# Fitting a nanobody to a probable chorismate pyruvate-lyase

On this probable chorismate pyruvate-lyase, the nanobody covers a patch where a helix lies beside several beta strands. Leucines and aromatic side chains form a hydrophobic stretch between helix and strands, bordered by glutamines and a cluster of charged residues.

Target sequence: MAQTAHLNPKLHEWLFDKSSLTARLSEDTTRFQVQVLREGIAKLAPHEQSFFATDTNMHSREVILICDGVPQVYARTLIPEETLAYADHQLAKLGATSLGAVLFQSPEMTRSDIEATYFNPDSALHTLSQQLGQPTQKRLWARRSIFKLATHPLMVAEYFLPAATAYK

Starting nanobody: EVQLVESGGGLVQTGDSLRLSCAASGSDISLSLVAWFRQAPGKQRELVARVFGNGDAGYADFAKVRFTISRDTAKQTVYLQMSSLRPEDTAVYYCAVFQEGEFYWGQGTQVTVSS

The predicted pose of the binder on its target:
Amino acid sequence: MAQTAHLNPKLHEWLFDKSSLTARLSEDTTRFQVQVLREGIAKLAPHEQSFFATDTNMHSREVILICDGVPQVYARTLIPEETLAYADHQLAKLGATSLGAVLFQSPEMTRSDIEATYFNPDSALHTLSQQLGQPTQKRLWARRSIFKLATHPLMVAEYFLPAATAYK
Amino acid sequence: EVQLVESGGGLVQTGDSLRLSCAASGSDISLSLVAWFRQAPGKQRELVARVFGNGDAGYADFAKVRFTISRDTAKQTVYLQMSSLRPEDTAVYYCAVFQEGEFYWGQGTQVTVSS
């Protein structure tokens, strides 16, 4: 876990907010947009393997959350095939419109402690930020959680881009 | 794993046009954010242009008028059309794609613009 004791209070509050980040961002936004960058079969990094069954197919979804034309968050979700199948069933059963709605409406949902980390200026996140028109030499922060829908795990990672409200 | 191959570079004269191509294989980049970067000797690598899967494009100030990025999804190829080339455009041009939290880069193609 990265050292977080000395973070700006606003940044700390955004990093460790257990509510839906998508819902929070969209609440204060006139035009909220989700730009999909990739959906498909993914392979686990070695450090991710401890949270999932070893022989299941993984799906990933990568998006940029854009608030009034300004990219604020890059998000990556890793979902085992069996978790995705269960979540699809819950979407139909609950009348929900998204995985986020299933997660935050379901009484079966549990969430690990939020783990925060940072990236120094030579990171892929900094290159992405430059590509999105937000170059910076400051540290950038991200958070990760393991969610379980009943016993079915998934991972959500959210990377705060330089223009994110969390840094202001 | 995605692999990128740039082509179309070469030696040209001031005022000429070139079209660079970035062909992708090993993964589908249809939705991906793809960019062209360039690096001149002794300078930092800088963004030239980027394009989202939906066709939304962005440009660095120096490129905004003279360069156009486009995508051919059927061919898994991204293009950079460069016009009115100047000696200061001399650089190695790199194609890059962002997937799975990482950047994948081609080996680059040299563009040299003589006066």

Residues are numbered sequentially along each chain, not by an antibody scheme. All structures and binding effects described here come from computational prediction, not from laboratory measurement.

Each round makes one or more swaps in the parent sequence, the best nanobody so far. The swaps fall in its three binding loops: CDR1, CDR2 and CDR3.

## Round 1: Gln99Arg

Gln99 in CDR3 rests against the target's Arg38. Replacing it with arginine is predicted to be beneficial, and Arg99 joins the parent sequence. The new side chain puts a positive charge near Arg38, which would normally be unfavorable, so the contacts do not explain the gain.

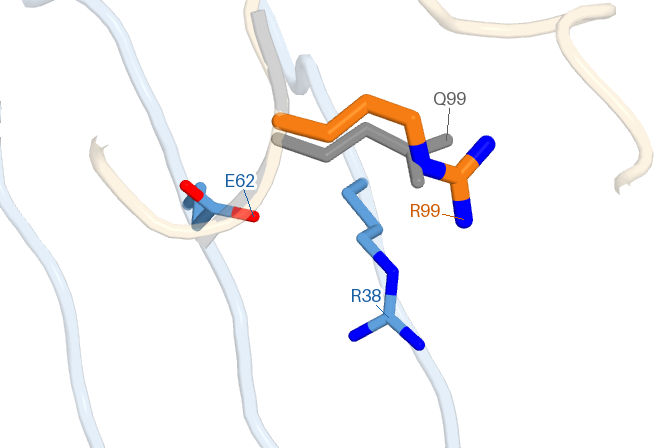
Gln99Arg, with the old side chain in gray, the new one in orange, and target Arg38 and Glu62 in blue. The close-ups each come from a single predicted structure, whose polar contacts are dashed; the discussion ignores those that don't recur across predictions.

## Round 2: Leu33Phe

Leu33 in CDR1, which leans on Gln131 of the target helix, becomes phenylalanine. Computed binding goes down sharply. The nanobody can no longer be placed reliably, perhaps because the rigid ring lacks room in this parent sequence.

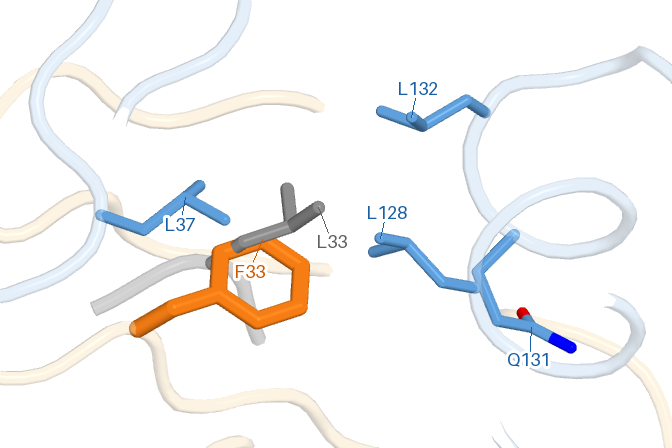
Leu33Phe beside target Leu37, Leu128, Gln131 and Leu132.

## Round 3: Asn54Arg

Asn54 in CDR2 hydrogen-bonds to the target's Gln35. Arginine here is predicted to be strongly deleterious and leaves the docking uncertain. A long, charged side chain probably cannot reproduce the short amide's bonding geometry.

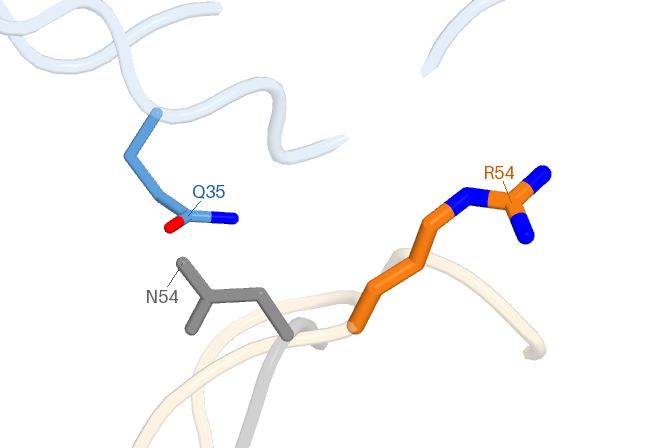
Asn54Arg next to target Gln35.

## Round 4: Leu33Tyr

This swap puts tyrosine in place of the leucine that contacts target Gln131. Computed binding goes far down, with no dependable model of the complex. The resemblance to round 2 suggests that the ring's bulk matters more than its hydroxyl.

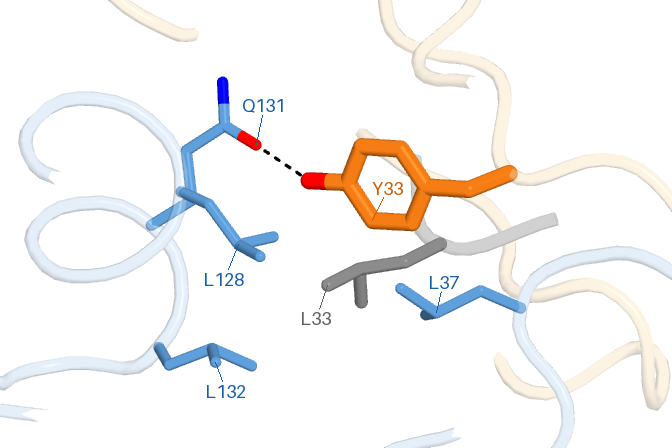
Leu33Tyr among target Leu37, Leu128, Gln131 and Leu132.

## Round 5: Ser32Phe/Phe52Tyr/Phe98Met

Ser32 in CDR1 grazes target Leu37. Phe52 in CDR2 covers target Gln35, Leu37 and Leu132, while Phe98 in CDR3 meets target Leu37, Tyr74 and Leu128.

Together the swaps are predicted to be highly deleterious, and no clear binding mode emerges. Altering both rings around Leu37 while adding another may disrupt the hydrophobic center, though no swap can be blamed individually.

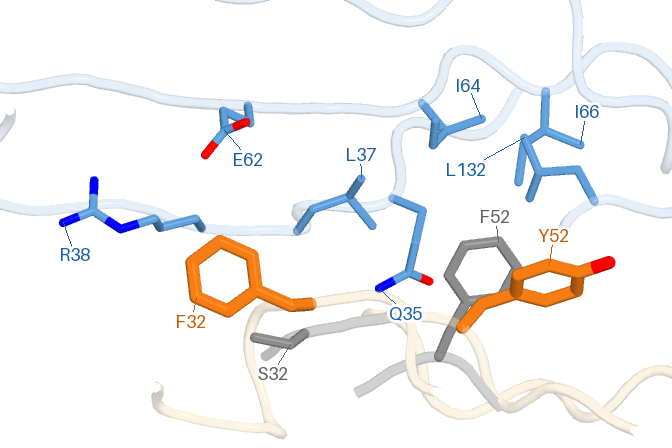
Phe52Tyr and Ser32Phe overlaid on the parent's pose, with target Gln35, Leu37, Arg38 and Leu132.

## Round 6: Leu33Arg/Phe52Leu/Gly53Pro

Leu33 touches target Gln131, Phe52 lies across target Gln35, Leu37 and Leu132, and Gly53 in CDR2 has no steady partner. With all three replaced, computed binding goes down steeply and the nanobody's position is unresolved. A charge near the target's leucines, a lost ring and a stiffer loop could each contribute.

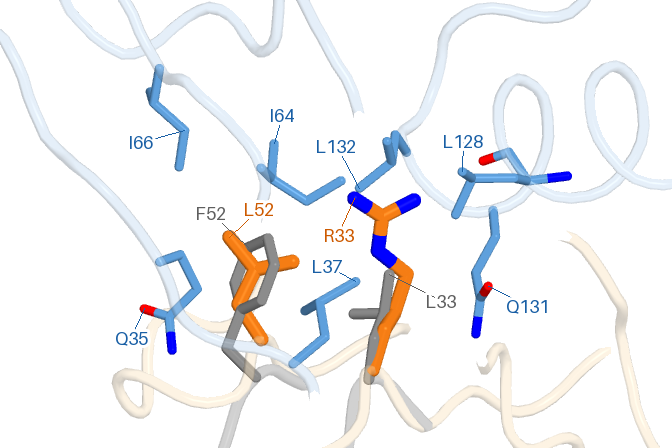
Leu33Arg and Phe52Leu superimposed on the parent's pose, near target Gln35, Leu37, Gln131 and Leu132.

## Round 7: Phe52Lys

Here Phe52 alone changes, putting lysine where the ring meets target Gln35, Leu37 and Leu132. The swap is predicted to be severely deleterious. There is no trustworthy structure to inspect, but a flexible, charged chain is probably a poor cover for two leucines.

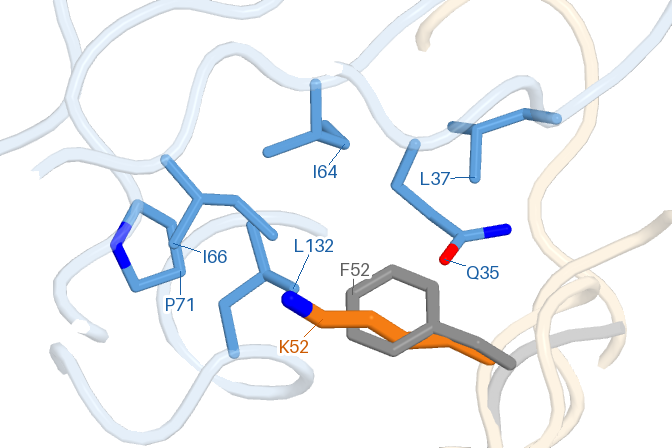
Phe52Lys laid onto the parent's pose, with target Gln35, Leu37, Ile64, Ile66 and Leu132.

## Round 8: Leu33Phe/Val34Leu/Arg50Gln

Leu33 and CDR2's Arg50 both press on target Gln131, which Val34 only brushes. Computed binding goes down for this combination.

Phe33 reaches target Leu37, Leu128 and Gln131 and makes a backbone hydrogen bond with Leu37. Gln50 hydrogen-bonds to Gln131, and Leu34 has no lasting contact. Elsewhere, binder Ala35 loses its packing on Gln131, and binder Glu100 shifts its contacts, approaching the target's like-charged Glu62. These side effects may outweigh the new packing.

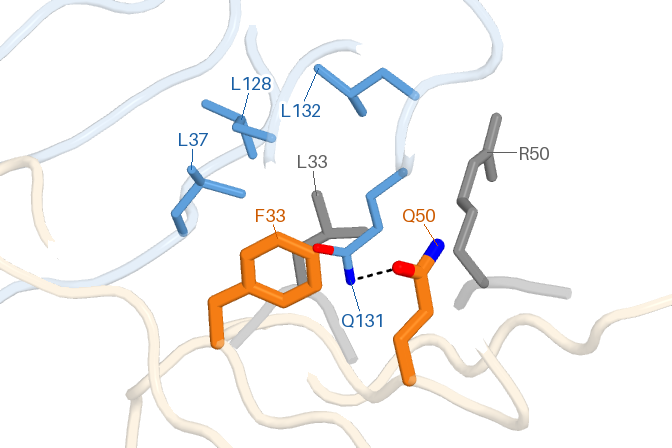
Leu33Phe and Arg50Gln facing target Leu37, Leu128, Gln131 and Leu132.

## Round 9: Leu31Asn/Gly53Leu/Gly101Thr

Leu31 in CDR1 skims the target from Val36 to Glu39, Gly53 lacks a stable contact, and Gly101 in CDR3 lightly touches target Glu62, Tyr74 and Ala124. The set is predicted to be deleterious.

Asn31 stays peripheral, Leu53 meets target Val36, and Thr101 reaches target Tyr74 and Tyr159. However, binder Ala35 and Trp105 lose their packing against the helix, so gains on one side may come at the other's expense.

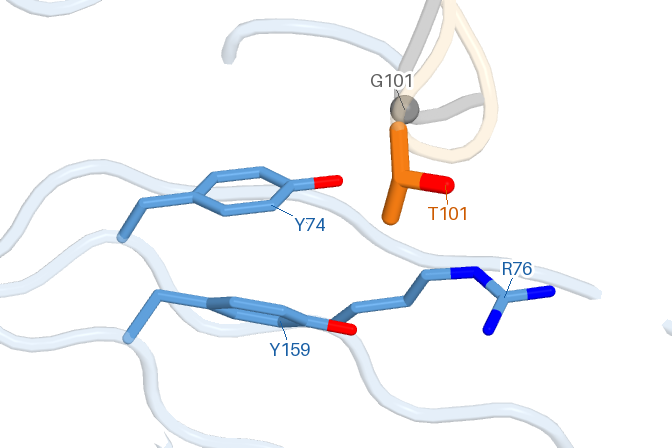
Gly101Thr with target Tyr74, Arg76 and Tyr159.

## Round 10: Arg99Asn

Arg99, close to the target's like-charged Arg38, becomes a neutral asparagine. Computed binding goes down. Asn99 hardly reaches Arg38, and neighboring Glu100 loses its backbone hydrogen bond to target Glu62, hinting that arginine helps hold CDR3 in position.

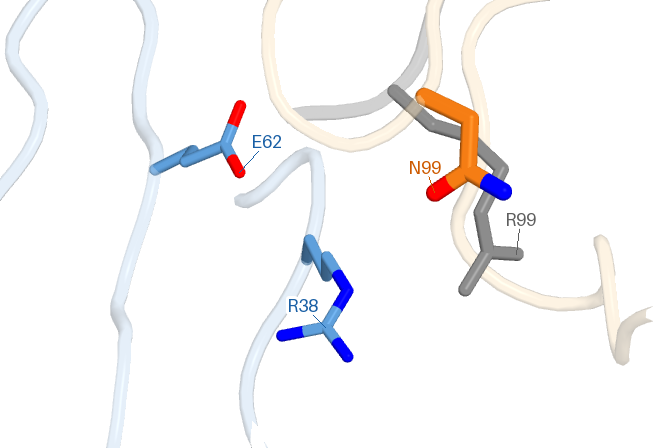
Arg99Asn near target Arg38 and Glu62.

## Round 11: Phe52Val/Glu102Lys/Phe103Arg

Phe52 sits on target Gln35, Leu37 and Leu132. In CDR3, Glu102 just reaches target Ala124, while Phe103 lies along the helix against Ala124, Thr127, Leu128 and Gln131.

The predicted effect is strongly deleterious, without a credible docked arrangement. Removing two well-packed rings is a plausible cause, although the added positive charge may also matter.

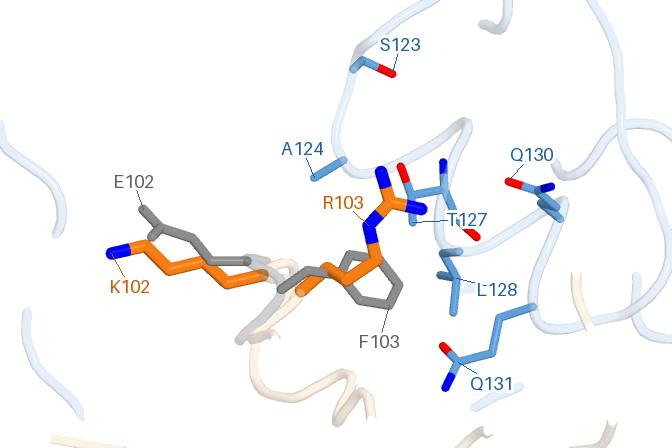
Phe103Arg and Glu102Lys overlaid on the parent's pose, beside target Ala124, Thr127, Leu128 and Gln131.

## Round 12: Glu100Lys

Glu100 in CDR3 forms a salt bridge with target Arg38, hydrogen-bonds to the backbone of target Lys43, and uses its own backbone to bond with target Glu62. Reversing its charge sends computed binding far down. The complex is no longer well defined, probably because lysine is repelled by this arginine-lined site.

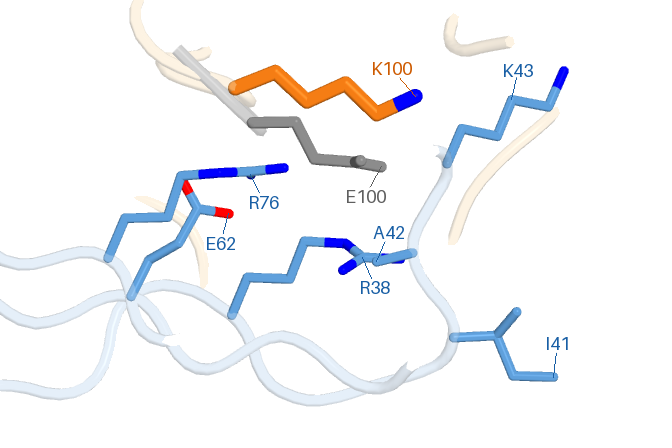
Glu100Lys placed on the parent's pose, among target Arg38, Lys43, Glu62 and Arg76.

## Round 13: Arg99Lys

Lysine keeps the positive charge that Arg99 holds beside target Arg38. The swap is predicted to be highly deleterious. Lys99 rests against Arg38, and binder Glu100 loses its bond to the target's Lys43 backbone. These modest changes hardly explain so large a drop, but charge alone seems not to be what arginine supplies.

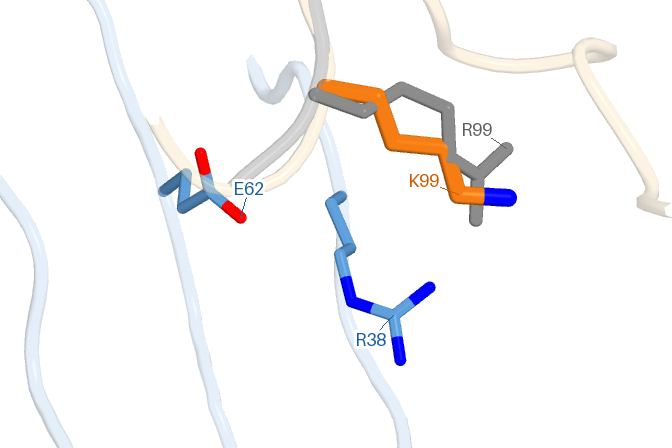
Arg99Lys alongside target Arg38 and Glu62.

## Round 14: Leu31Phe/Phe98Leu/Phe103Leu

Leu31 makes glancing contact with target Val36 through Glu39. Phe98 nestles against target Leu37, Tyr74 and Leu128, and Phe103 follows the helix from Ala124 to Gln131.

Computed binding goes down heavily, leaving the binding mode in doubt. Leucine preserves hydrophobicity, so the rings' size and shape may matter, though Phe31 could share the blame.

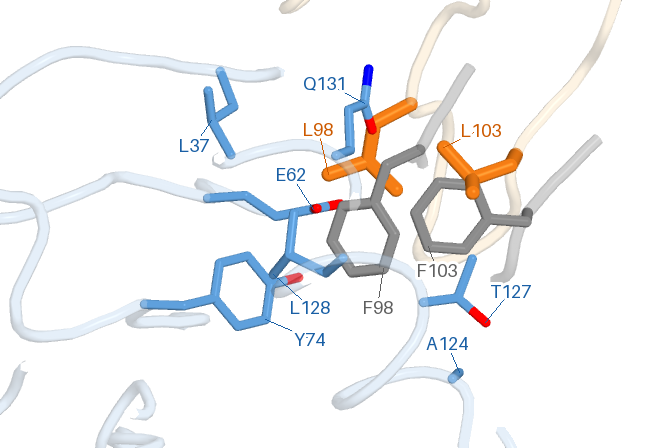
Phe103Leu and Phe98Leu with target Leu37, Tyr74, Ala124, Thr127, Leu128 and Gln131.

## Round 15: Gly53Pro

Gly53, with no consistent target contact, now becomes proline on its own. This is predicted to be deleterious. Pro53 gains packing against target Val36 and Leu37, but binder Glu100 loses its bond to the target's Lys43 backbone. Glycine's backbone freedom may be worth more than the added contact.

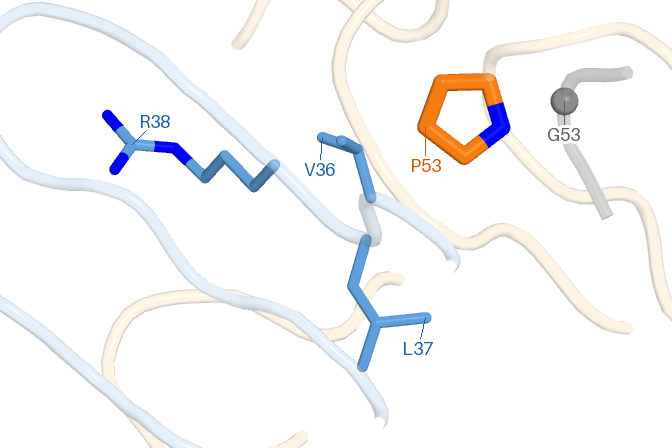
Gly53Pro next to target Val36, Leu37 and Arg38.

## Round 16: Glu100Gln

Glutamine is an uncharged lookalike of Glu100, which pairs with target Arg38 and bonds to target Lys43 and Glu62. Computed binding goes down. Gln100 still leans on Arg38, and its backbone bonds to target Glu62 and Arg76, but the salt bridge and the Lys43 bond are gone. Together with round 12, this suggests a preference for negative charge.

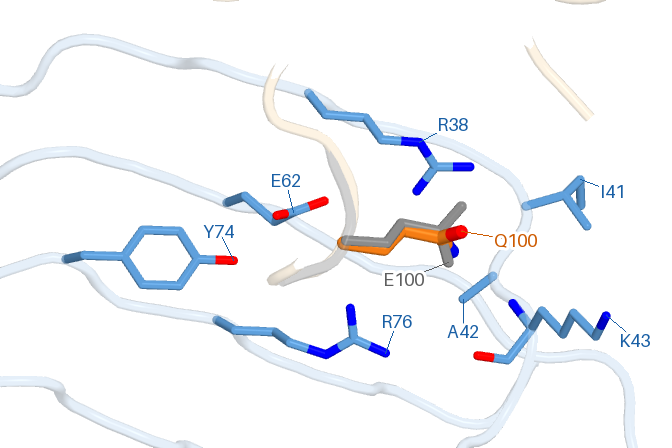
Glu100Gln surrounded by target Arg38, Lys43, Glu62, Tyr74 and Arg76.

## Round 17: Ala35Gly/Glu100Asp/Gly101Met

Ala35 in CDR1 contacts target Gln131, Glu100 engages target Arg38, Lys43 and Glu62, and Gly101 only skirts target Glu62, Tyr74 and Ala124. The trio is predicted to be beneficial, and all three swaps enter the parent sequence.

Gly35 gives up most of the Gln131 contact. Asp100 forms salt bridges with both target Arg38 and Arg76, keeps the Lys43 and Glu62 bonds, and adds one to target Ser60, although its charge sits near Glu62. Met101 settles among target Tyr74, Phe119, Leu125 and Tyr159. Binder Arg99 also bonds to the target's Ile41 backbone. Better charge pairing and a filled hydrophobic pocket are likely explanations, but the swaps' contributions cannot be separated.

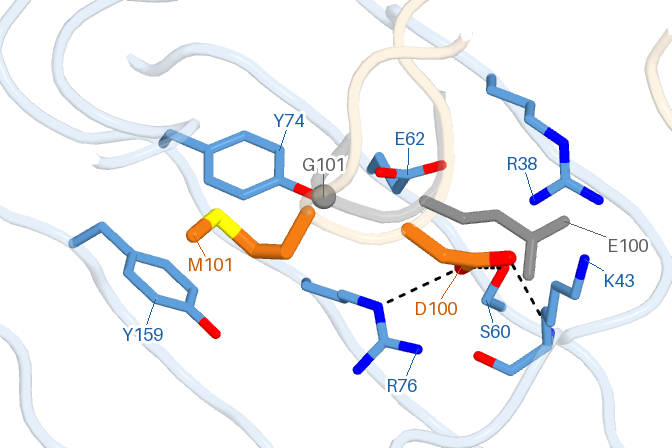
Glu100Asp and Gly101Met with target Arg38, Lys43, Ser60, Glu62, Tyr74, Arg76 and Tyr159.

## Round 18: Leu33Phe

Leu33 still rests on target Gln131, and phenylalanine replaces it in the updated parent sequence. Computed binding goes up, and the swap is kept.

Phe33 spans target Leu37, Leu128, Gln131 and Leu132, while the binder's framework residue Phe37 gains contact with target Gln130. The same swap is predicted to be strongly deleterious in round 2, so its value depends on the round 17 changes. Perhaps nearby Gly35 makes room for the ring, or the altered CDR3 seats the nanobody differently.

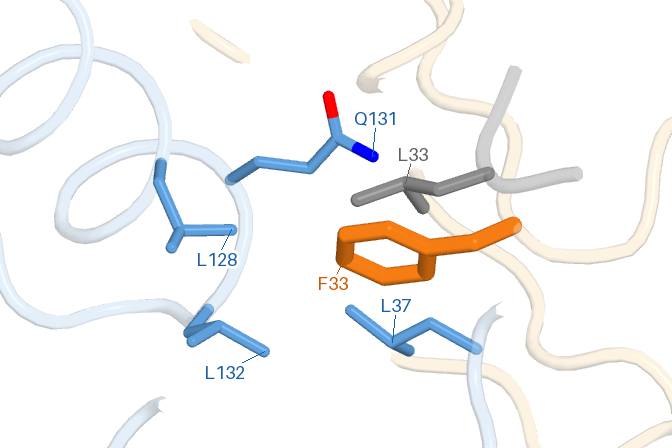
Leu33Phe against target Leu37, Leu128, Gln131 and Leu132.

## The resulting nanobody

The best design carries Leu33Phe/Ala35Gly/Gln99Arg/Glu100Asp/Gly101Met. Its computed binding is far above that of the starting nanobody, and its interface is predicted with confidence.

Final sequence: EVQLVESGGGLVQTGDSLRLSCAASGSDISLSFVGWFRQAPGKQRELVARVFGNGDAGYADFAKVRFTISRDTAKQTVYLQMSSLRPEDTAVYYCAVFRDMEFYWGQGTQVTVSS

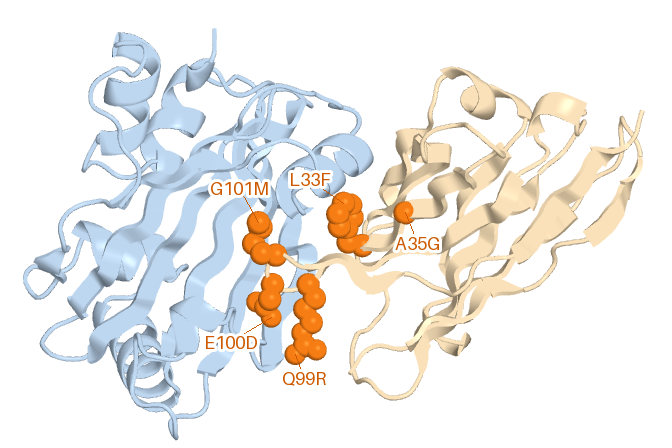
The whole final complex, with the target in pale blue, the nanobody in pale orange, and side chains that differ from the start as orange spheres.

## What this target wants from a binder

The predictions favor aromatic cover for the target's Leu37, Leu128 and Leu132, supplied by binder Phe52, Phe98 and Phe103. Every variant that changes one of these fares much worse, though only position 52 is tested alone. Phe33 extends that cover, but helps only in the design that also carries Gly35, Asp100 and Met101.

In CDR3, they favor an acid at position 100, facing target Arg38 and Arg76. In the best design this is aspartate, accompanied by a long hydrophobic methionine at 101 that reaches the pocket around target Tyr74 and Phe119. At position 99, arginine does better than glutamine, asparagine or lysine. In CDR2, the preference is to keep flexible Gly53 and the hydrogen bond from Asn54 to target Gln35.

The predictions argue against positive charge at binder positions 52, 54 and 100, against neutralizing the acid at 100, and against gaining peripheral contacts at the cost of established ones on the helix or the charged cluster.